A minibinder for bacterial S-adenosylhomocysteine hydrolase

The starting design was a 77-residue minibinder that lay against a bacterial S-adenosylhomocysteine hydrolase through its second helix, two strands and several loops.

Target sequence: MKTSKVKQRILDYLSARPDENAFIRSEFNALSKSRSGVDKAIRALVAEGLLVRGGYGVLVRGKVGTLTGAVIPAVPVDQFSREVLQKLGVSYGPNSALRAYNDDRSTQIPVWLAYEIGGSRIVRKIYSGKRMVNYERRGKWVPMSR

Starting binder: ETLLDAARSKKRRTFTHRGYEFEYAAGQNPNGEIGIGVRLKSDHSKRTIPQIFKKSEISKLKKILEEQADRVIEYIQ

Predicted complex (target, then binder):
């Protein structure tokens, strides 16, 4: 046997949700009482390229890049980060720089991906490689540890 | 020094990679960190999110830009 029961349950979970690309680790809690068993199955799926890590407790569907052959997220980080925030119940919107650009108060296209999260206490680390999502809370940049 | 000039100008620079034209830009966040990102010149919605870039990495700038451009190409389809 090459596929564990827990690994298969995760695969079935993913197959049932074809429109979702990002998954929070806690979504898998009901699939097994063994936290280490779930974590082992996740490591196997990541090693196979079916999932990629996209943040703290964030897993994203993987695909093989047609130019590089590397496993990359199936969708860009700006898309999967919004899926993560929705699943976490975080209300999010454009940050101050993006609002200024959209309102024609600035001609500078914003360089950073950042979300205004209002009063939310959740600042989930979300990334793709060396590119990390940032946050503003009530207009103030939130420091993020690396 | 090219990195600092790019950050100060807040202008995007262009380059060609695999037959596509890209713009790259550097921007400083409120914490003083400089990020480097790329976008397709013909469609500004096709872009990477910037990665933090340090002065010690300036010899790798071309490679970093080309890797980001490849990522943009991977998502054009």

The binder's second helix rested on target L67, I72 and their neighbours, while its strands and loops met target Q108 to L113, R131 and W141. All structures and binding outcomes here were predictions, with no experimental measurements behind them. Each candidate was made from the parent sequence, the best design up to that point, and every replacement was in the binder.

R12Q+N29W changed a loop arginine that grazed target I109 and a second-strand asparagine lying against target W112 and W141. Versus the parent sequence, it was predicted to bind worse. No reliable pose emerged, though a tryptophan may have been too bulky beside the target's two.

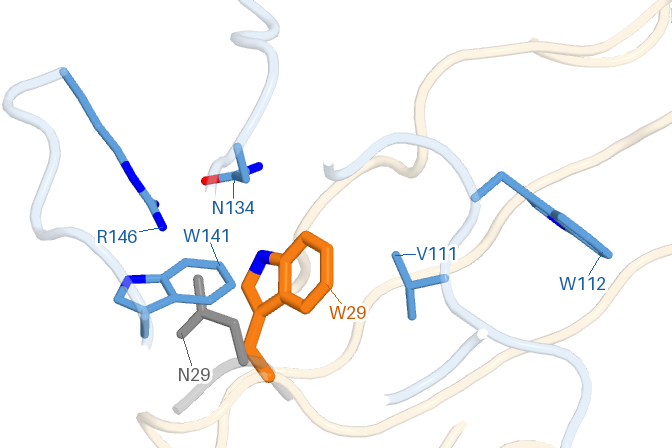
N29W near target W112 and W141, with the old side chain gray, the new one orange and target residues blue. Only one of the repeated predictions is pictured each time, with dashes for its possible hydrogen bonds; a bond that most other predictions lack is treated as absent in the text.

T48Y+Y75I altered a loop threonine at the edge of target R131 and a helix tyrosine that touched target K63, I72, V75 and P76 and hydrogen-bonded to the P73 backbone. The computed verdict was an impaired binder. Its placement was uncertain, but isoleucine lacks the ring and hydroxyl that made those contacts.

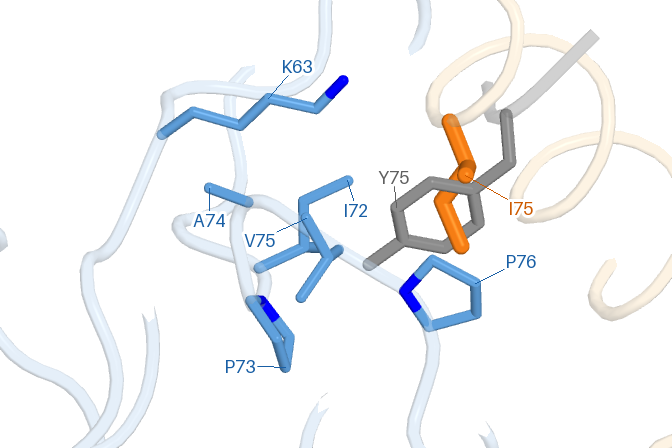
Y75I among target K63, I72, P73 and P76.

R18K+G27S replaced a loop arginine on target L67 and a strand glycine whose backbone hydrogen-bonded to target W112. The candidate was expected to bind less readily. Without a dependable pose, the cause remained open.

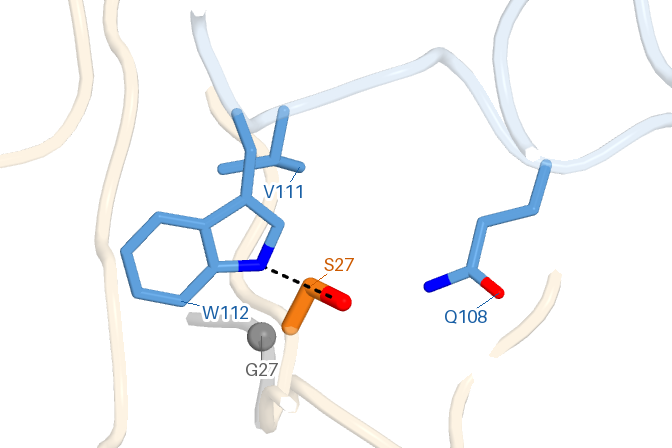
G27S near target Q108, V111 and W112.

I73D+Y75I removed the same tyrosine along with a helix isoleucine resting on target L67. Predicted affinity was far lower. The complex could not be modelled confidently, but a charge beside leucine plausibly compounded the loss of the ring.

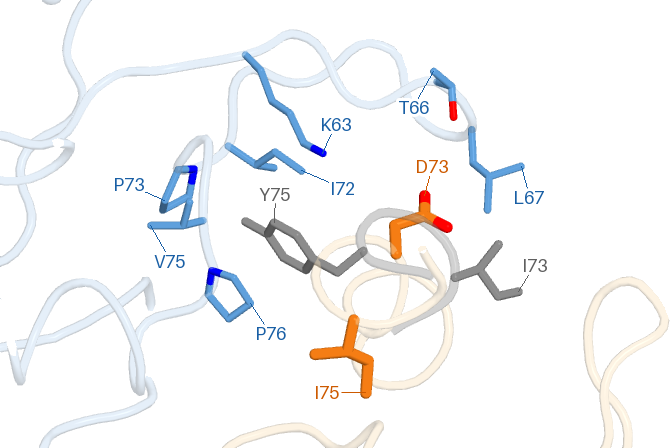
I73D+Y75I laid onto the earlier pose, near target L67, I72 and P76.

P30L+R39M exchanged a loop proline on target W141 and a third-strand arginine on target I109. The modelled complex was likely looser than the parent's. Its geometry was too uncertain to implicate either replacement.

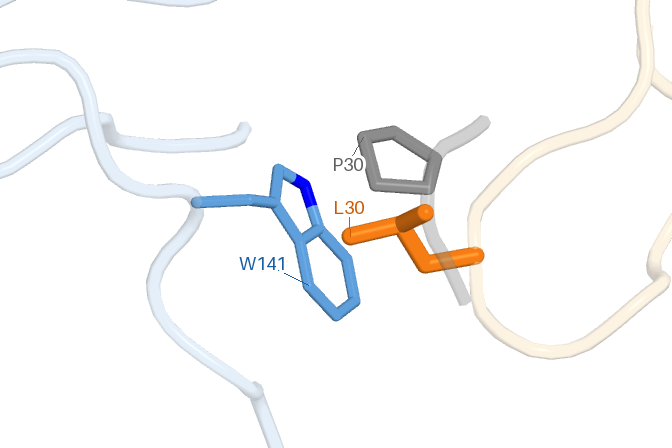
P30L beside target W141.

I49N+D70N changed a loop isoleucine nestled against target V77, L113 and R131, and a helix aspartate on target L67. Compared with the parent sequence, it was predicted to bind worse. No clear pose resulted, although a polar amide would probably suit the isoleucine's largely nonpolar site poorly.

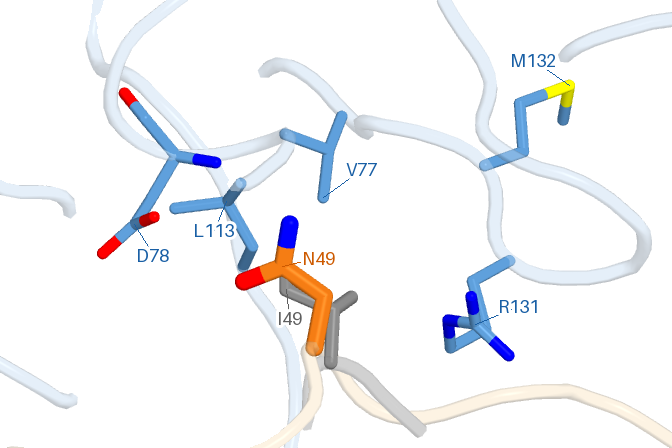
I49N laid onto the earlier pose, near target V77, L113 and R131.

N31Q lengthened a loop asparagine that only brushed target W141. The computed verdict was a greatly improved binder, and it became the parent sequence. The glutamine hydrogen-bonded to target W141 and lay against both that residue and P143, suggesting that one extra methylene brought the amide within reach. Elsewhere, binder T48 gained contact with target R131, and binder I49 with target V133.

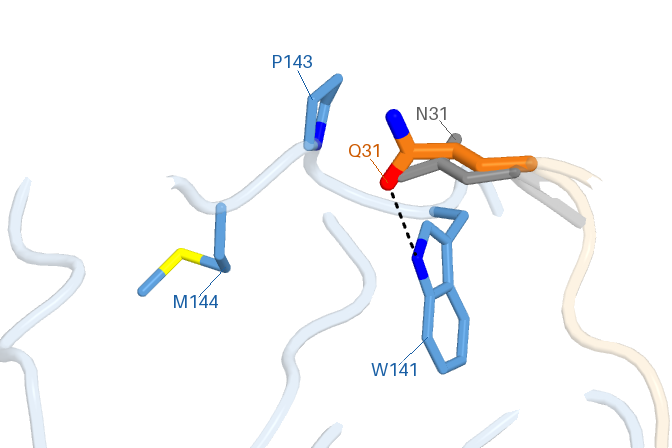
N31Q beside target W141, P143 and M144.

D70N+E74F replaced the aspartate on target L67 and a helix glutamate that hydrogen-bonded to the target backbone at T66, L67 and T68. This candidate was expected to bind far less readily. It had no trustworthy pose, but a phenylalanine side chain could not have kept those bonds.

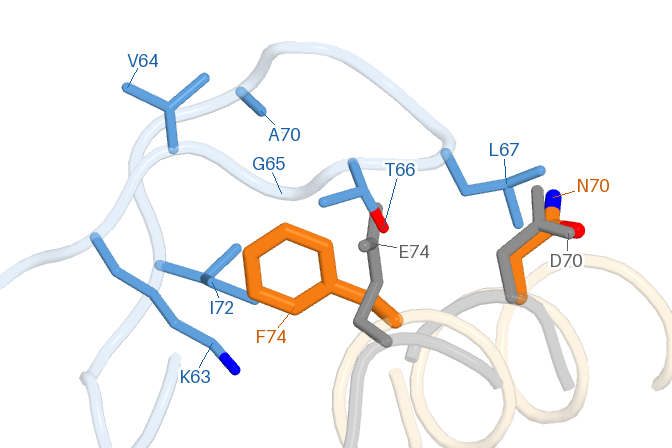
D70N+E74F laid onto the earlier pose, near target G65, T66, L67 and I72.

E74R alone reversed the charge of the glutamate holding that target loop. Predicted affinity was far lower, and the placement was again unresolved. Backbone NH groups favor an acceptor such as carboxylate, so a long, positive donor was probably a poor match.

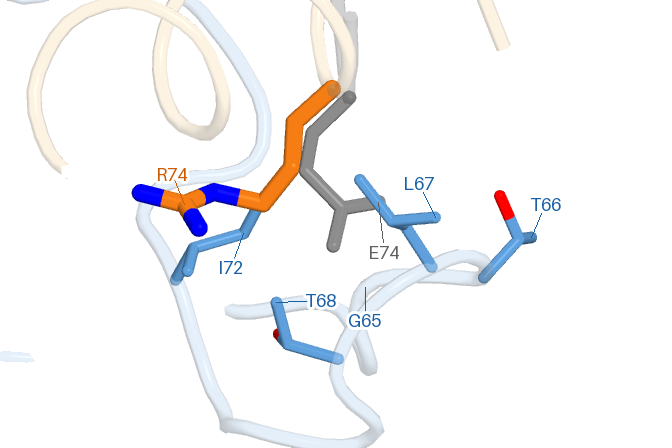
E74R laid onto the earlier pose, near target T66, L67 and T68.

R39W+R71E changed the strand arginine on target I109 and a helix arginine that touched target I72 close to the like charge of target R131. The modelled complex was likely tighter, and both replacements were carried forward. The tryptophan covered target I109 and V111, the glutamate formed a salt bridge with target R131, and binder R47 gained hydrogen bonds to the target backbone at P110 and V111. Turning repulsion into attraction plausibly helped, though neither replacement was tested alone.

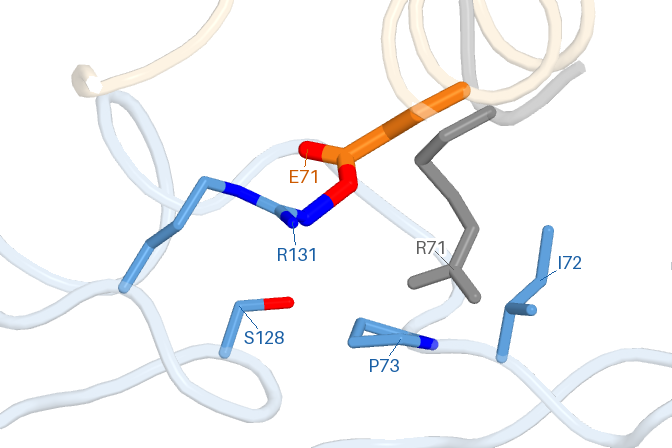
R71E near target I72, S128 and R131.

R18F+Q28F replaced the loop arginine on target L67 and a strand glutamine that skimmed target W112. Versus the parent sequence, it was predicted to bind worse. F18 still met target L67 and F28 made a backbone hydrogen bond to target W112, while binder W39 lost target V111. These contacts did not clearly explain the decline.

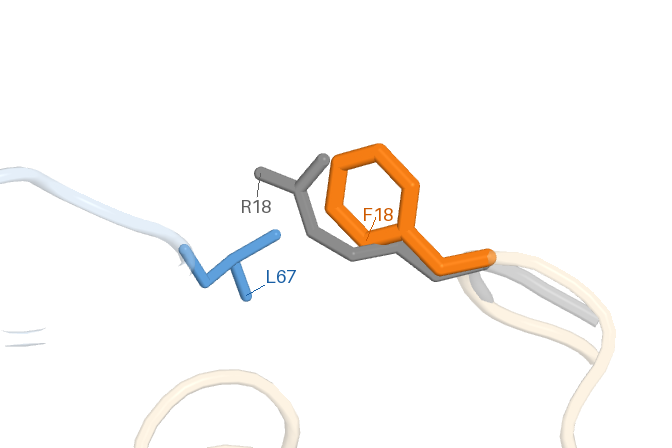
R18F beside target L67.

A25V+Q51K altered a strand alanine just reaching target V111 and a loop glutamine against target R131. The computed verdict was an impaired binder. Valine settled on target V111, but lysine put a positive charge beside target R131, and binder G27 lost its bond to target W112. Repulsion or a displaced strand could have been responsible.

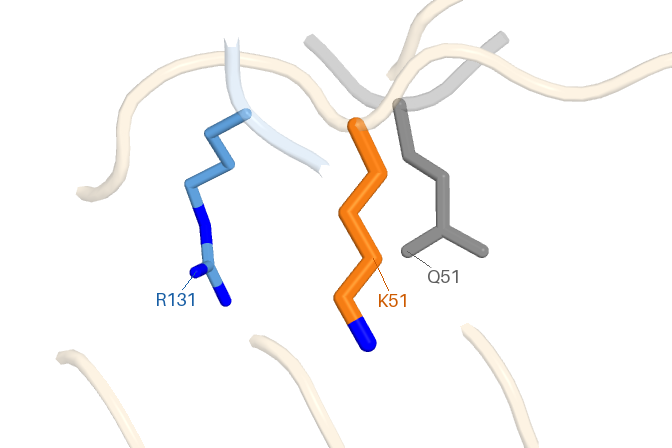
Q51K beside target R131.

H44Y+E74T exchanged a loop histidine on target I109 and the glutamate bonded to target T66 and L67. The candidate was expected to bind about as before and was not retained. Threonine made only marginal contact, whereas tyrosine lay against target Y101, I109 and P110 and hydrogen-bonded to the P110 backbone. A gain at one site may have offset a loss at the other.

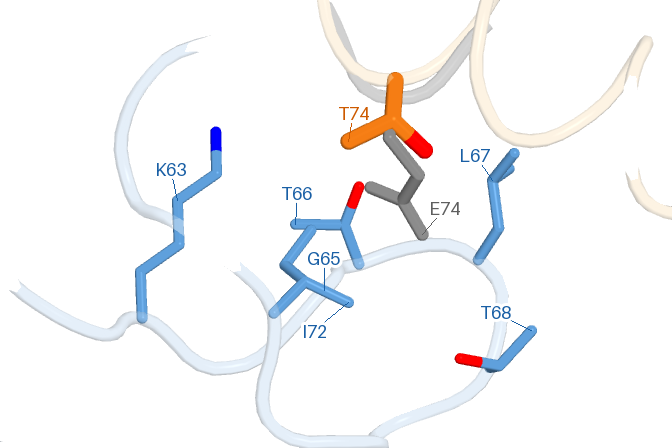
E74T near target K63, T66, L67 and I72.

G27F+N29W enlarged the glycine bonded to target W112 and the asparagine against target W112 and W141. Predicted affinity was far lower. Phenylalanine touched target Q108, V111 and W112 without the backbone bond, and tryptophan kept only target W112. Binder Q31 also lost its packing against target W141 and P143, as though the added bulk had pushed its loop away.

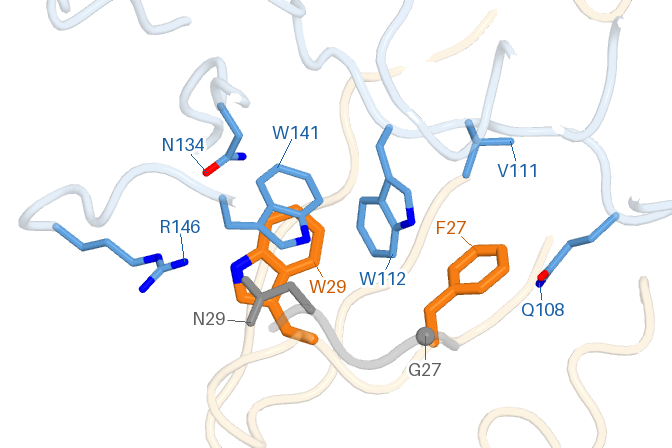
G27F+N29W near target Q108, V111, W112 and W141.

K10G+D70N removed a loop lysine resting on target Q108 and neutralized the aspartate on target L67. The modelled complex was likely tighter, and this became the parent sequence. Glycine scarcely reached target Q108, asparagine stayed on target L67, and binder H44 gained a hydrogen bond to target Y101, although binder W39 lost target V111. A neutral amide may suit leucine better, or the loop may have relaxed. The earlier setbacks involving D70N therefore probably reflected its partners.

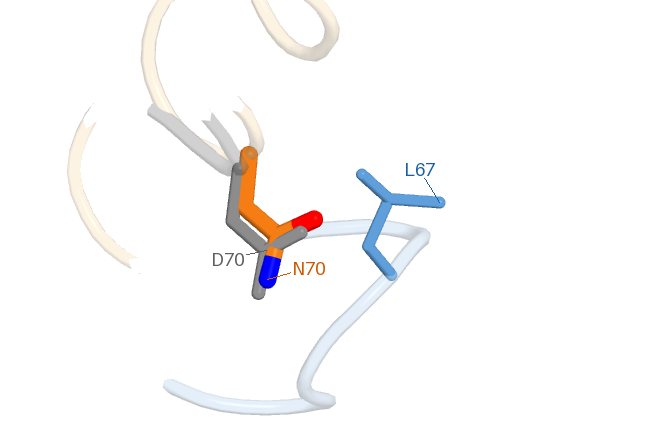
D70N beside target L67.

N29I+I73V replaced the asparagine against target W112 and W141 and shortened the isoleucine on target L67. Against the parent sequence, it was predicted to bind far worse. Valine kept its contact, but I29 touched only target W112, and binder G27 and Q31 lost their hydrogen bonds to the two target tryptophans. As with N29W, a disturbance around position 29 seemed plausible, though it was never changed alone.

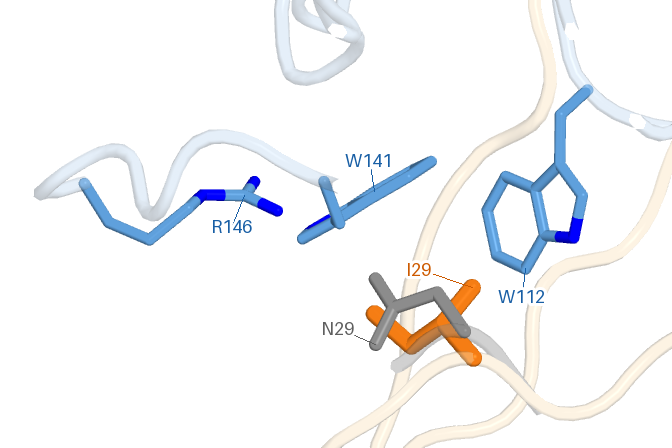
N29I near target W112, W141 and R146.

N70D+Y75Q restored the aspartate on target L67 and replaced the tyrosine lying across target K63, I72, P73, V75 and P76. The computed verdict was an impaired binder. Aspartate still met target L67, but glutamine kept only target P76. Losing the ring and its hydrogen bond was a likely cost, to which the restored charge may have added.

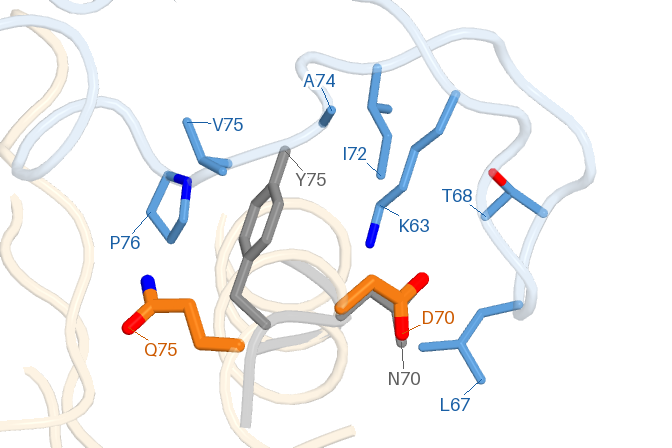
N70D+Y75Q near target K63, L67, I72 and P76.

A25M+E74R changed the alanine bordering target V111 and the glutamate bonded to target T66 and L67. The candidate was expected to bind less readily. Methionine reached target V111, and arginine leaned on target L67 and I72 without the glutamate's hydrogen bonds. Their loss probably mattered, consistent with E74R alone.

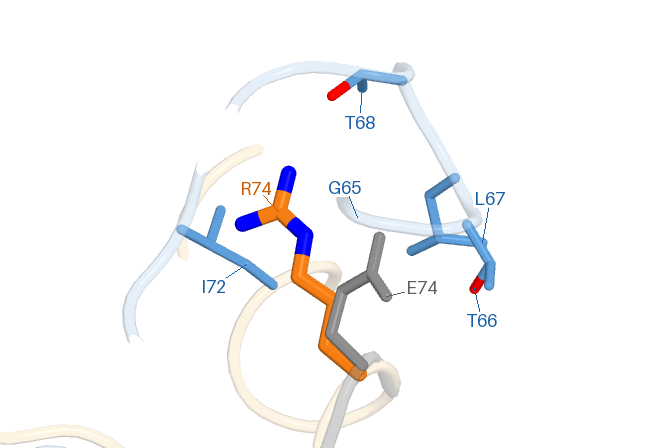
E74R near target T66, L67 and I72.

T2N+Q31N altered a loop threonine with no lasting target contact and shortened the glutamine, which by then hydrogen-bonded to target W141 and the M144 backbone. Predicted affinity was lower. N2 also made no lasting contact, and N31 merely grazed target W141 and P143, supporting the inference that this position depended on reach.

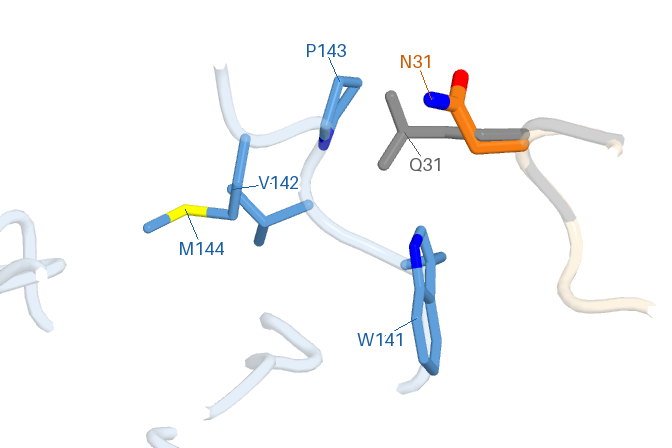
Q31N beside target W141, P143 and M144.

The best design overall carried K10G+N31Q+R39W+D70N+R71E. It had a confidently modelled interface and was predicted to bind far better than the starting design.

Final binder: ETLLDAARSGKRRTFTHRGYEFEYAAGQNPQGEIGIGVWLKSDHSKRTIPQIFKKSEISKLKKILEEQANEVIEYIQ

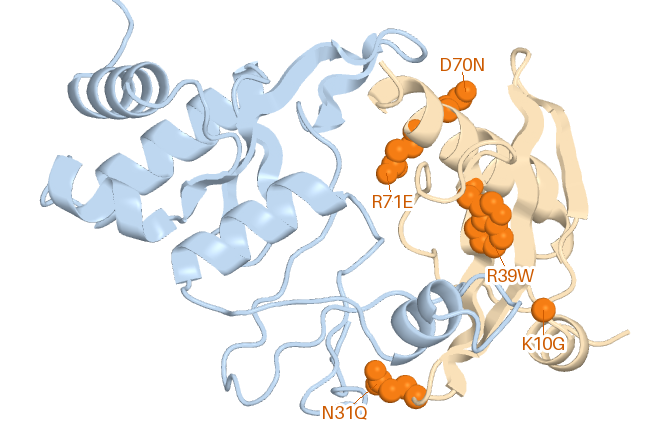
The final complex, with the target pale blue, the binder pale orange and side chains that differ from the start as orange spheres.

The predictions favored a close fit around target W112 and W141. The clearest requirement was a glutamine at binder position 31, long enough to hydrogen-bond where asparagine fell short. Beside it they favored compact G27, N29 and P30, since every candidate that enlarged one of these fared worse, albeit always with a second replacement.

On the binder's second helix, they favored tyrosine at 75 for its ring and hydroxyl, a nonpolar residue at 73, and glutamate at 74 to accept hydrogen bonds from the target loop around T66 and L67, although threonine was tolerated there alongside H44Y. Paired replacements also supported an acid at binder position 71 facing target R131, tryptophan at 39 over target I109, a nonpolar side chain at 49, and neutral N70 together with G10. The predictions argued against positive charge near target R131, arginine or phenylalanine at binder position 74, and added bulk along the binder's second strand.